# Mutations in a minibinder against a peroxiredoxin

The target is a thioredoxin-dependent peroxiredoxin from Gammaproteobacteria.

Target sequence: MGIFSSSLASELDIGIQAPQFELSDQVETVHELKDYLGKWVVIYFYPKDDTPGCIKEACAFRDDIATLQNLDVQVIGISVDTTESHGKFADKYSLQFPLLADIGGKVASSYGSLTKLGPLKLAKRHTFIIDSEGKLAKIYRSVKPATHSDEIIAEIKKLQN

Starting binder: SEEEALEAFLKYAKNEGKKLFKEILDEIKKAKLSEKEKASVLDVVEDLYNDIVDMVKDKKDKDLKELMEAFESATKVMNELKRALKKQ

In silico complex, binder last:
């Protein structure tokens, strides 16, 4: 019987398949990780829309989007906020990459990126680089919003060489 | 941008951040947390607080009075959260 417990299946290491997800973005389009096979994916989890650090982080990725596109990288932001909240956030700051609504925090939890405190759930500021085969290539668990996009670009260039 | 970040910070300090930090504090007071859970909560709270600290460090040329009042308010709440976590 091939039943995996979450603790056995959710231990993350470089070279393993990244946890799957099926989540809606700010315009209600559904995304799955497998939709991005053939491209590099940067998933960044963040605590909450429209907060200072999350704005800096999102805007830095927005400002670097042409460079990331030239490297064949898809950026995806994930928080536990609703699609409506993501819509307002994306509109306000002209964010054109997907912001996925992880209602209930299941995807953040599968990435080891969820803080739970009673009914309160917040995603941690973690970033995962996933290669074109869907495998984890790099994990960041200590992120500085203002410089993180530059850090990601430098790492992608290294990983792709 | 710096202007976008300042506007978000002031809104956050006056309303949304106080509400969020109060929710966190209330739940900490209700719960018996493991050491792993304390570390997890502290990671997120410190992350959000450091965003405020970085804002203040970057804002030498703007009206500092309102910014410093917001920083002081956030610092008081952060100290309250740390004290609540220690009392667990």
């Amino acid at each position: 019987m091939g039943i995996f417990s979450s603790s056995l299946a959710s231990e993350l290491d470089i070279g393993i398949q990244a946890p799957q997800f099926e989540l809606s973005d700010q315009v209600e389009t559904v995304h799955e990780l497998k939709d991005y096979l053939g491209k590099w994916v940067v998933i960044y989890f963040y605590p909450k829309d429209d907060t200072p650090g999350c704005i800096k982080e999102a805007c830095a990725f927005r400002d670097d989007i042409a460079t990331l596109q030239n490297l064949d990288v898809q950026v995806i932001g994930i928080s536990v906020d609703t699609t409506e909240s993501h819509g307002k956030f994306a509109d306000k700051y002209s964010l054109q990459f997907p912001l996925l609504a992880d209602i209930g925090g299941k995807v953040a939890s599968s990435y080891g990126s969820l803080t739970k405190l009673g009914p309160l759930k917040l995603a941690k500021r973690h970033t995962f680089i996933i290669d074109s085969e869907g495998k984890l290539a790099k994990i960041y668990r200590s992120v500085k919003p203002a410089t993180h996009s530059d850090e990601i670009i430098a790492e992608i260039k290294k990983l792709q060489n | 941008s710096e202007e976008e970040a300042l506007e978000a910070f002031l809104k956050y300090a006056k309303n949304e951040g106080k509400k969020l930090f109060k929710e966190i504090l209330d739940e900490i007071k209700k719960a018996k947390l493991s050491e792993k859970e304390k570390a997890s909560v502290l990671d997120v709270v410190e992350d959000l607080y450091n965003d405020i600290v970085d804002m203040v460090k970057d804002k030498k040329d703007k009206d500092l009075k309102e910014l410093m009042e917001a920083f002081e308010s956030a610092t008081k709440v952060m100290n309250e959260l740390k004290r609540a976590l220690k009392k667990q």

Every structure and binding outcome here is predicted by computer, not measured.

## E66→R and L81→I

What follows from reversing one charge and reshaping one leucine in the binder's third helix?

Prediction: The modelled interaction gets stronger, making this variant the incumbent, the design on which further mutations are made. Neither position holds a consistent target contact before or after, so their contacts do not explain the gain. Elsewhere, binder I28 meets target L117, while binder E4 and V44 leave target Y93 and K124.

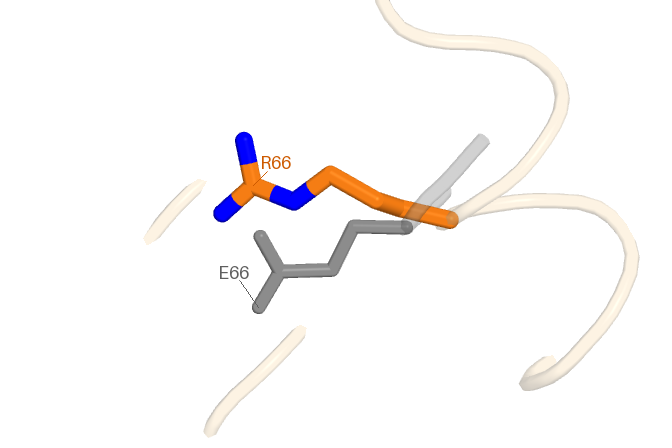
E66→R, with the old side chain gray and the new one orange; target residues, blue in close-ups, are too distant to appear. Only one of the repeated predictions is pictured each time, with dashes for its possible hydrogen bonds; a bond that most other predictions lack is treated as absent in the text.

## E27→P

How does proline fare at position 27 in the binder's first helix?

Prediction: Binding is expected to weaken greatly. The glutamate rests against target L117 and P119, whereas the proline variant cannot be placed reliably. Proline lacks a backbone amide hydrogen and probably disrupts the helix.

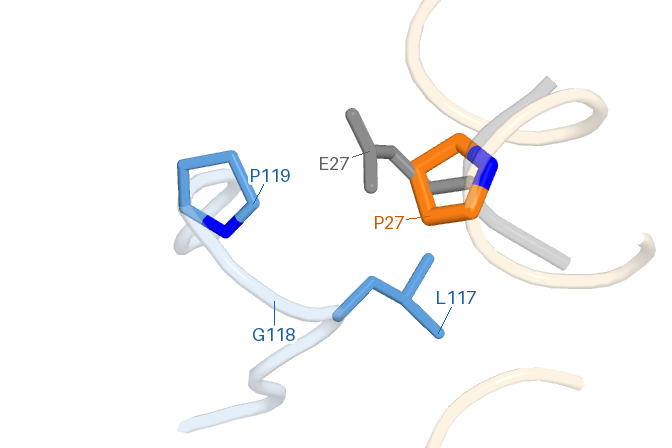
E27→P beside target L117, G118 and P119.

## D43→E

Does lengthening an acidic side chain in the binder's second helix matter?

Prediction: The mutation is predicted to strengthen binding and joins the incumbent. Aspartate only grazes target K124. Glutamate lies against that lysine, forms a salt bridge with it and hydrogen-bonds to target H126. The extra methylene apparently brings the carboxylate within reach.

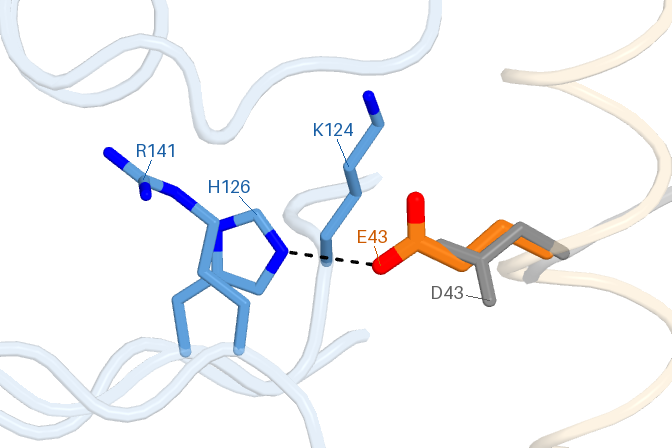
D43→E with target K124, H126 and R141.

## L20→K

What happens when lysine replaces this first-helix leucine?

Prediction: The modelled interaction gets much weaker. Leucine just brushes target K48, while lysine presses against it, and binder V44 trades target P47 for K124. Neighbouring positive charges may be costly, as may the loss of a hydrophobic side chain.

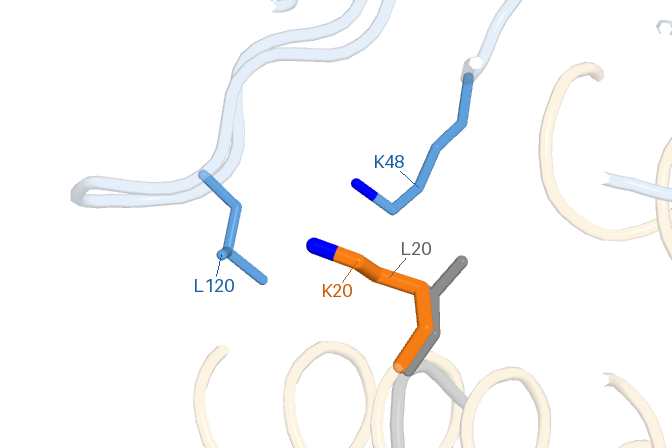
L20→K near target K48 and L120.

## E27→F

How does an aromatic ring compare with glutamate at binder position 27?

Prediction: Computed binding weakens. Phenylalanine keeps the contacts with target L117 and P119 and adds G118. However, binder I28, V41 and V44 lose target L117, T115 and P47, respectively. Although other contacts form, the ring seems to unsettle the surrounding fit.

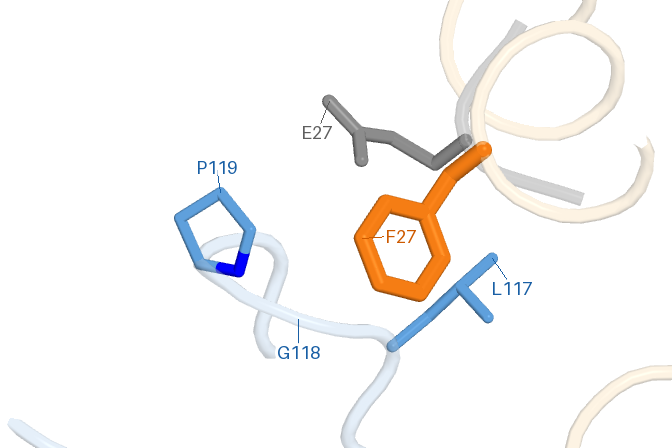
E27→F alongside target L117, G118 and P119.

## S73→V

What does exchanging a third-helix serine for valine do?

Prediction: Modelled binding strengthens, and V73 is carried forward. Neither residue engages the target consistently, and binder D47 loses a salt bridge to target R125, so the contacts leave this gain unexplained.

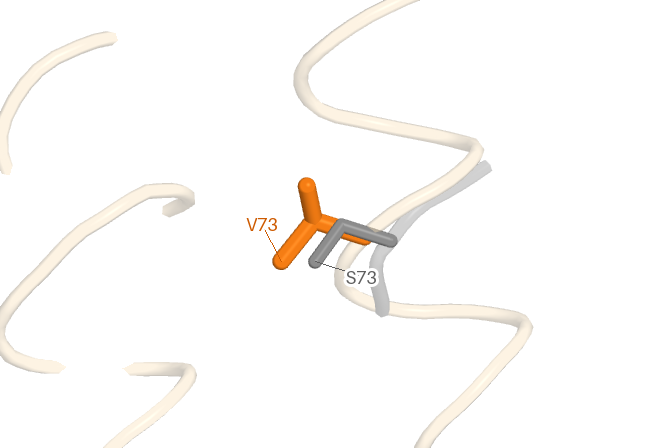
S73→V, with no target residue near enough to show.

## I28→G

What is the effect of removing this first-helix side chain?

Prediction: The mutation is predicted to weaken binding. Isoleucine nestles against target L117, which glycine scarcely reaches. Binder I24 picks up L117, but apparently cannot make up for the missing nonpolar surface or for glycine's low helix propensity.

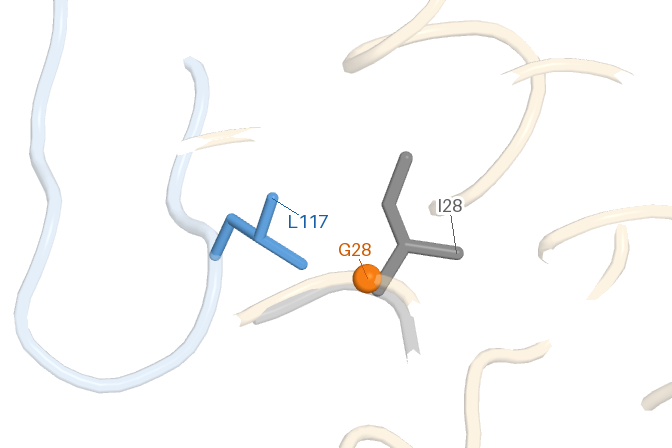
I28→G next to target L117.

## L20→D

How does a negative charge fare at binder position 20?

Prediction: The computed interaction gets far weaker. This happens even though aspartate turns leucine's glancing contact with target K48 into a salt bridge, and binder D47 regains its bridge to target R125. Since either charge fares badly here, losing leucine is the likelier cause, perhaps because it supports the binder's fold.

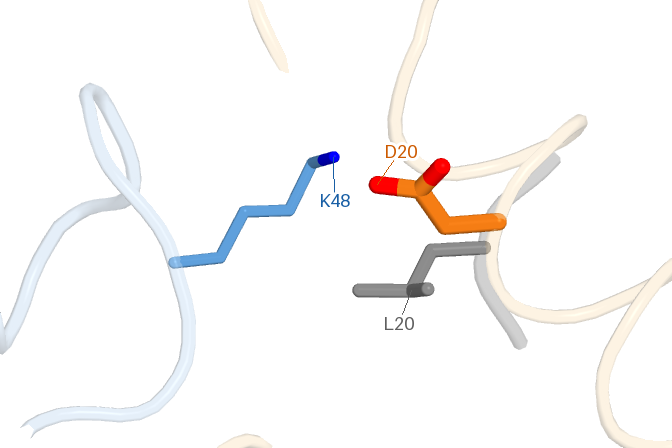
L20→D with target K48.

## I24→W and S40→Y

What comes of placing large aromatics in the binder's first and second helices?

Prediction: Binding is expected to weaken sharply. Tryptophan extends isoleucine's contact with target L120 to T115, L117 and L122. Tyrosine leans on target K124, but serine's hydrogen bonds to T115 and K124 vanish, and binder L33 and V41 lose target L117 and T115. Added bulk may not repay the lost polar bonds, though neither mutation is tested alone.

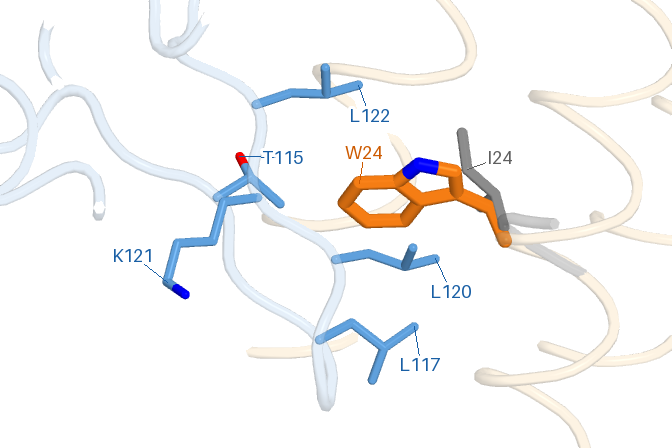
I24→W among target T115, L117, L120, K121 and L122.

## I28→F and M55→L

How do two hydrophobic exchanges, in the first and second helices, affect the design?

Prediction: The modelled interaction becomes much weaker. Phenylalanine retains isoleucine's contact with target L117. Leucine settles on target P52, where methionine only skims P52 and K56, while binder Y12 loses P52. These modest changes do not readily explain so large a drop or single out either mutation.

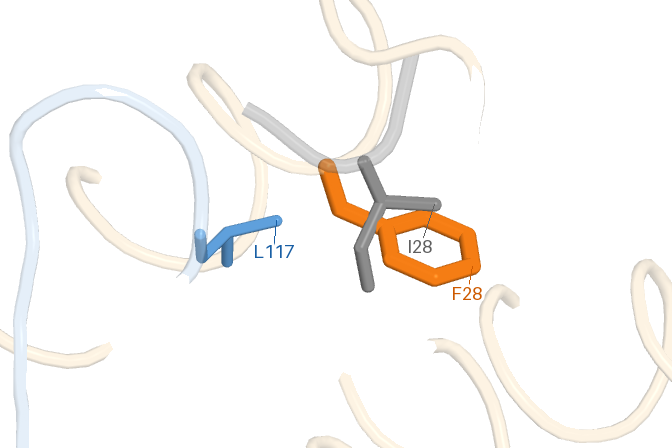
I28→F beside target L117.

## E27→R and D51→L

What if a first-helix acid becomes arginine and a second-helix acid becomes leucine?

Prediction: The pair is predicted to weaken binding severely, and no dependable arrangement of the complex emerges. In the incumbent, E27 touches target L117 and P119. Binder D51 sits against target P52 and G53, hydrogen-bonds to the G53 backbone and forms a salt bridge with target R125. Leucine can make neither polar bond, a plausible cause, though arginine may contribute.

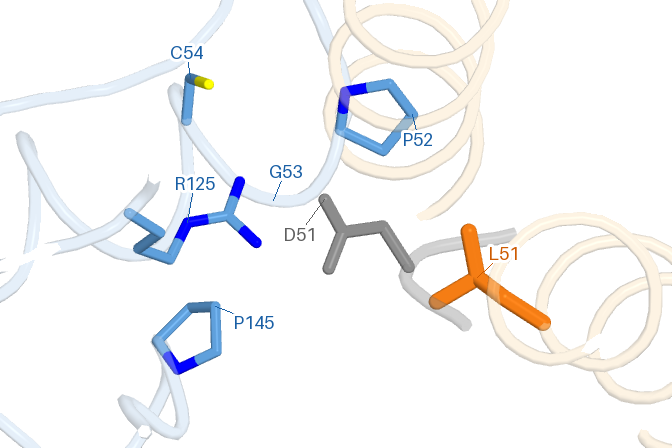
D51→L, overlaid on the earlier design's pose, with target P52, G53, C54, R125 and P145.

## Y12→V

What does a smaller side chain do at this first-helix position?

Prediction: Computed binding gets weaker. Tyrosine covers target T51 and P52, whereas valine hardly reaches P52. Aromatic rings often stack well on proline, and valine is probably too short to substitute.

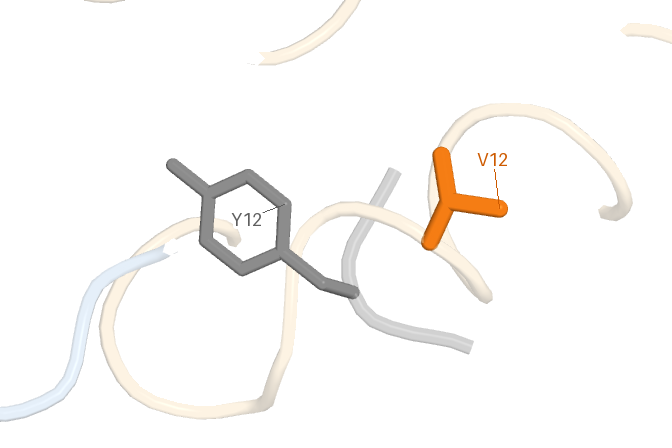
Y12→V, with the old binder overlaid on the new pose and no target residue close enough to draw.

## D51→W

How does tryptophan compare with aspartate at binder position 51?

Prediction: The modelled interaction weakens greatly. Tryptophan still lies against target P52 and G53, but the hydrogen bond to G53 and the salt bridge to R125 are gone. Binder D47 bridges to target R125 instead, without rescuing the variant. This suggests that the site favors a small, precisely placed carboxylate.

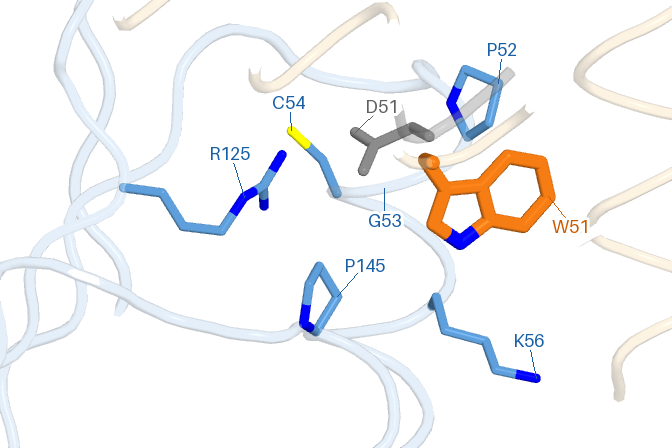
D51→W with target P52, G53, C54, K56, R125 and P145.

## D47→Y and D51→H

What happens when rings replace two aspartates a turn apart in the second helix?

Prediction: Binding is expected to be far weaker. Position 47 swaps a faint contact with target R125 for packing against target K48 and T51, while histidine keeps none of D51's contacts. The binder shifts, and its F9 and Y12 leave the target's T51–P52 patch. Losing D51 plausibly contributes, though the two effects cannot be separated.

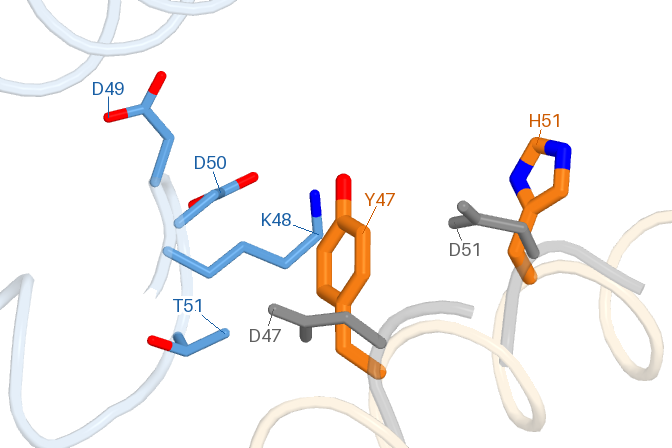
D51→H and D47→Y, with the old binder overlaid on the new pose, near target K48, D49, D50 and T51.

## V41→S

How does a small polar residue fare in place of this second-helix valine?

Prediction: The mutation is predicted to weaken binding. Valine touches target T115 and L117, while serine keeps only L117. Binder E23 and I24 gain target L120 and L122, but a hydroxyl probably suits this largely nonpolar surface less well than valine's methyl groups.

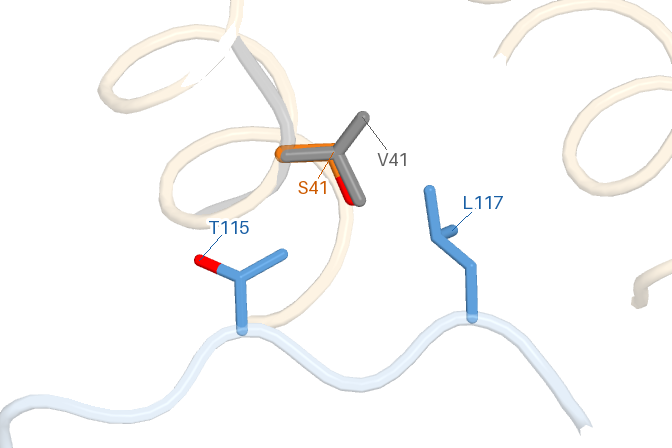
V41→S beside target T115 and L117.

## D47→T and D58→N

What follows from neutralizing aspartates in the second helix and the loop after it?

Prediction: The modelled interaction gets much stronger, and both mutations enter the incumbent. Threonine rests against target R125, which aspartate only brushes, while position 58 stays in marginal contact with target K56.

The binder also repositions. Its M55 and A70 meet target P52 and its E69 forms a salt bridge with target K92, as its F9 and Y12 leave the T51–P52 patch. The gain may come from this new seating, and neither mutation can be credited alone.

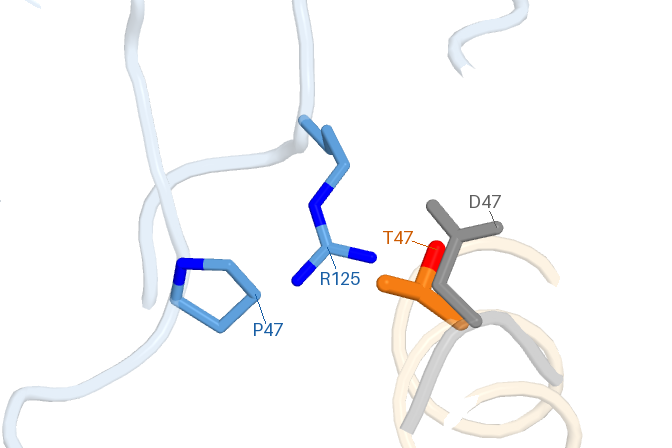
D47→T with target P47 and R125.

## D51→W and N58→Y

What do aromatics at binder positions 51 and 58 do in this incumbent?

Prediction: Computed binding weakens steeply. Tryptophan contacts target P52 and G53 but forfeits aspartate's bonds to G53 and R125. Tyrosine loses asparagine's slight touch on target K56. The result echoes D51→W alone, although tyrosine may add to the cost.

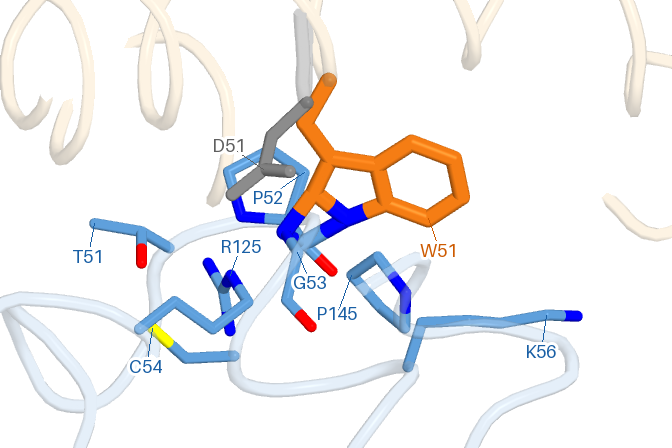
D51→W amid target T51, P52, G53, C54, K56, R125 and P145.

## The resulting design

The best design carries D43→E, D47→T, D58→N, E66→R, S73→V and L81→I. It is predicted to bind much more strongly than the start, with a confidently modelled interface.

Final sequence: SEEEALEAFLKYAKNEGKKLFKEILDEIKKAKLSEKEKASVLEVVETLYNDIVDMVKNKKDKDLKRLMEAFEVATKVMNEIKRALKKQ

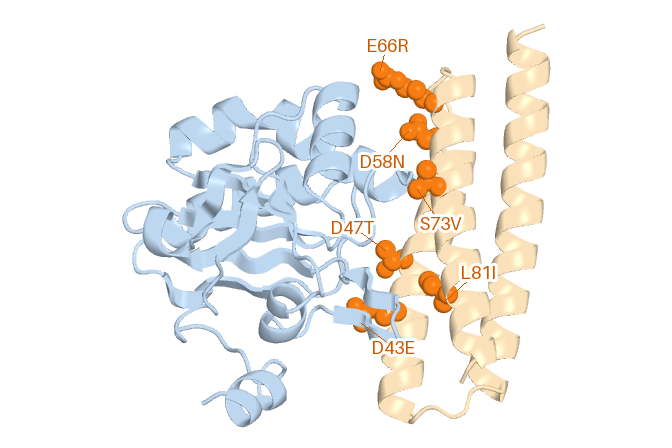
The whole final complex, with the target pale blue, the binder pale orange and side chains that differ from the start as orange spheres.

## What this target wants from a binder

The predictions favor well-placed polar groups along the binder's second helix: aspartate at 51 for target G53 and R125, glutamate at 43 for target K124 and H126, and probably serine at 40 for target T115 and K124. Neutral T47 and N58 are favored as a pair.

They also favor aliphatic side chains against the target's hydrophobic L117, L120 and L122, supplied by binder L33, V41, V44, V77, I81, A84 and L85. In the final model, the third helix reaches further across the target: binder V73 meets D50 and T51, binder A70 and A74 meet P52, and binder R66 and E69 meet Y93 and K92.

The predictions disfavor replacing binder D51, putting a charge at 20, placing proline or phenylalanine at 27, and shrinking Y12, I28 or V41, at least in the earlier pose. Every variant that introduces an aromatic ring is predicted to bind more weakly, even when it adds contacts, so fit appears to matter more than bulk.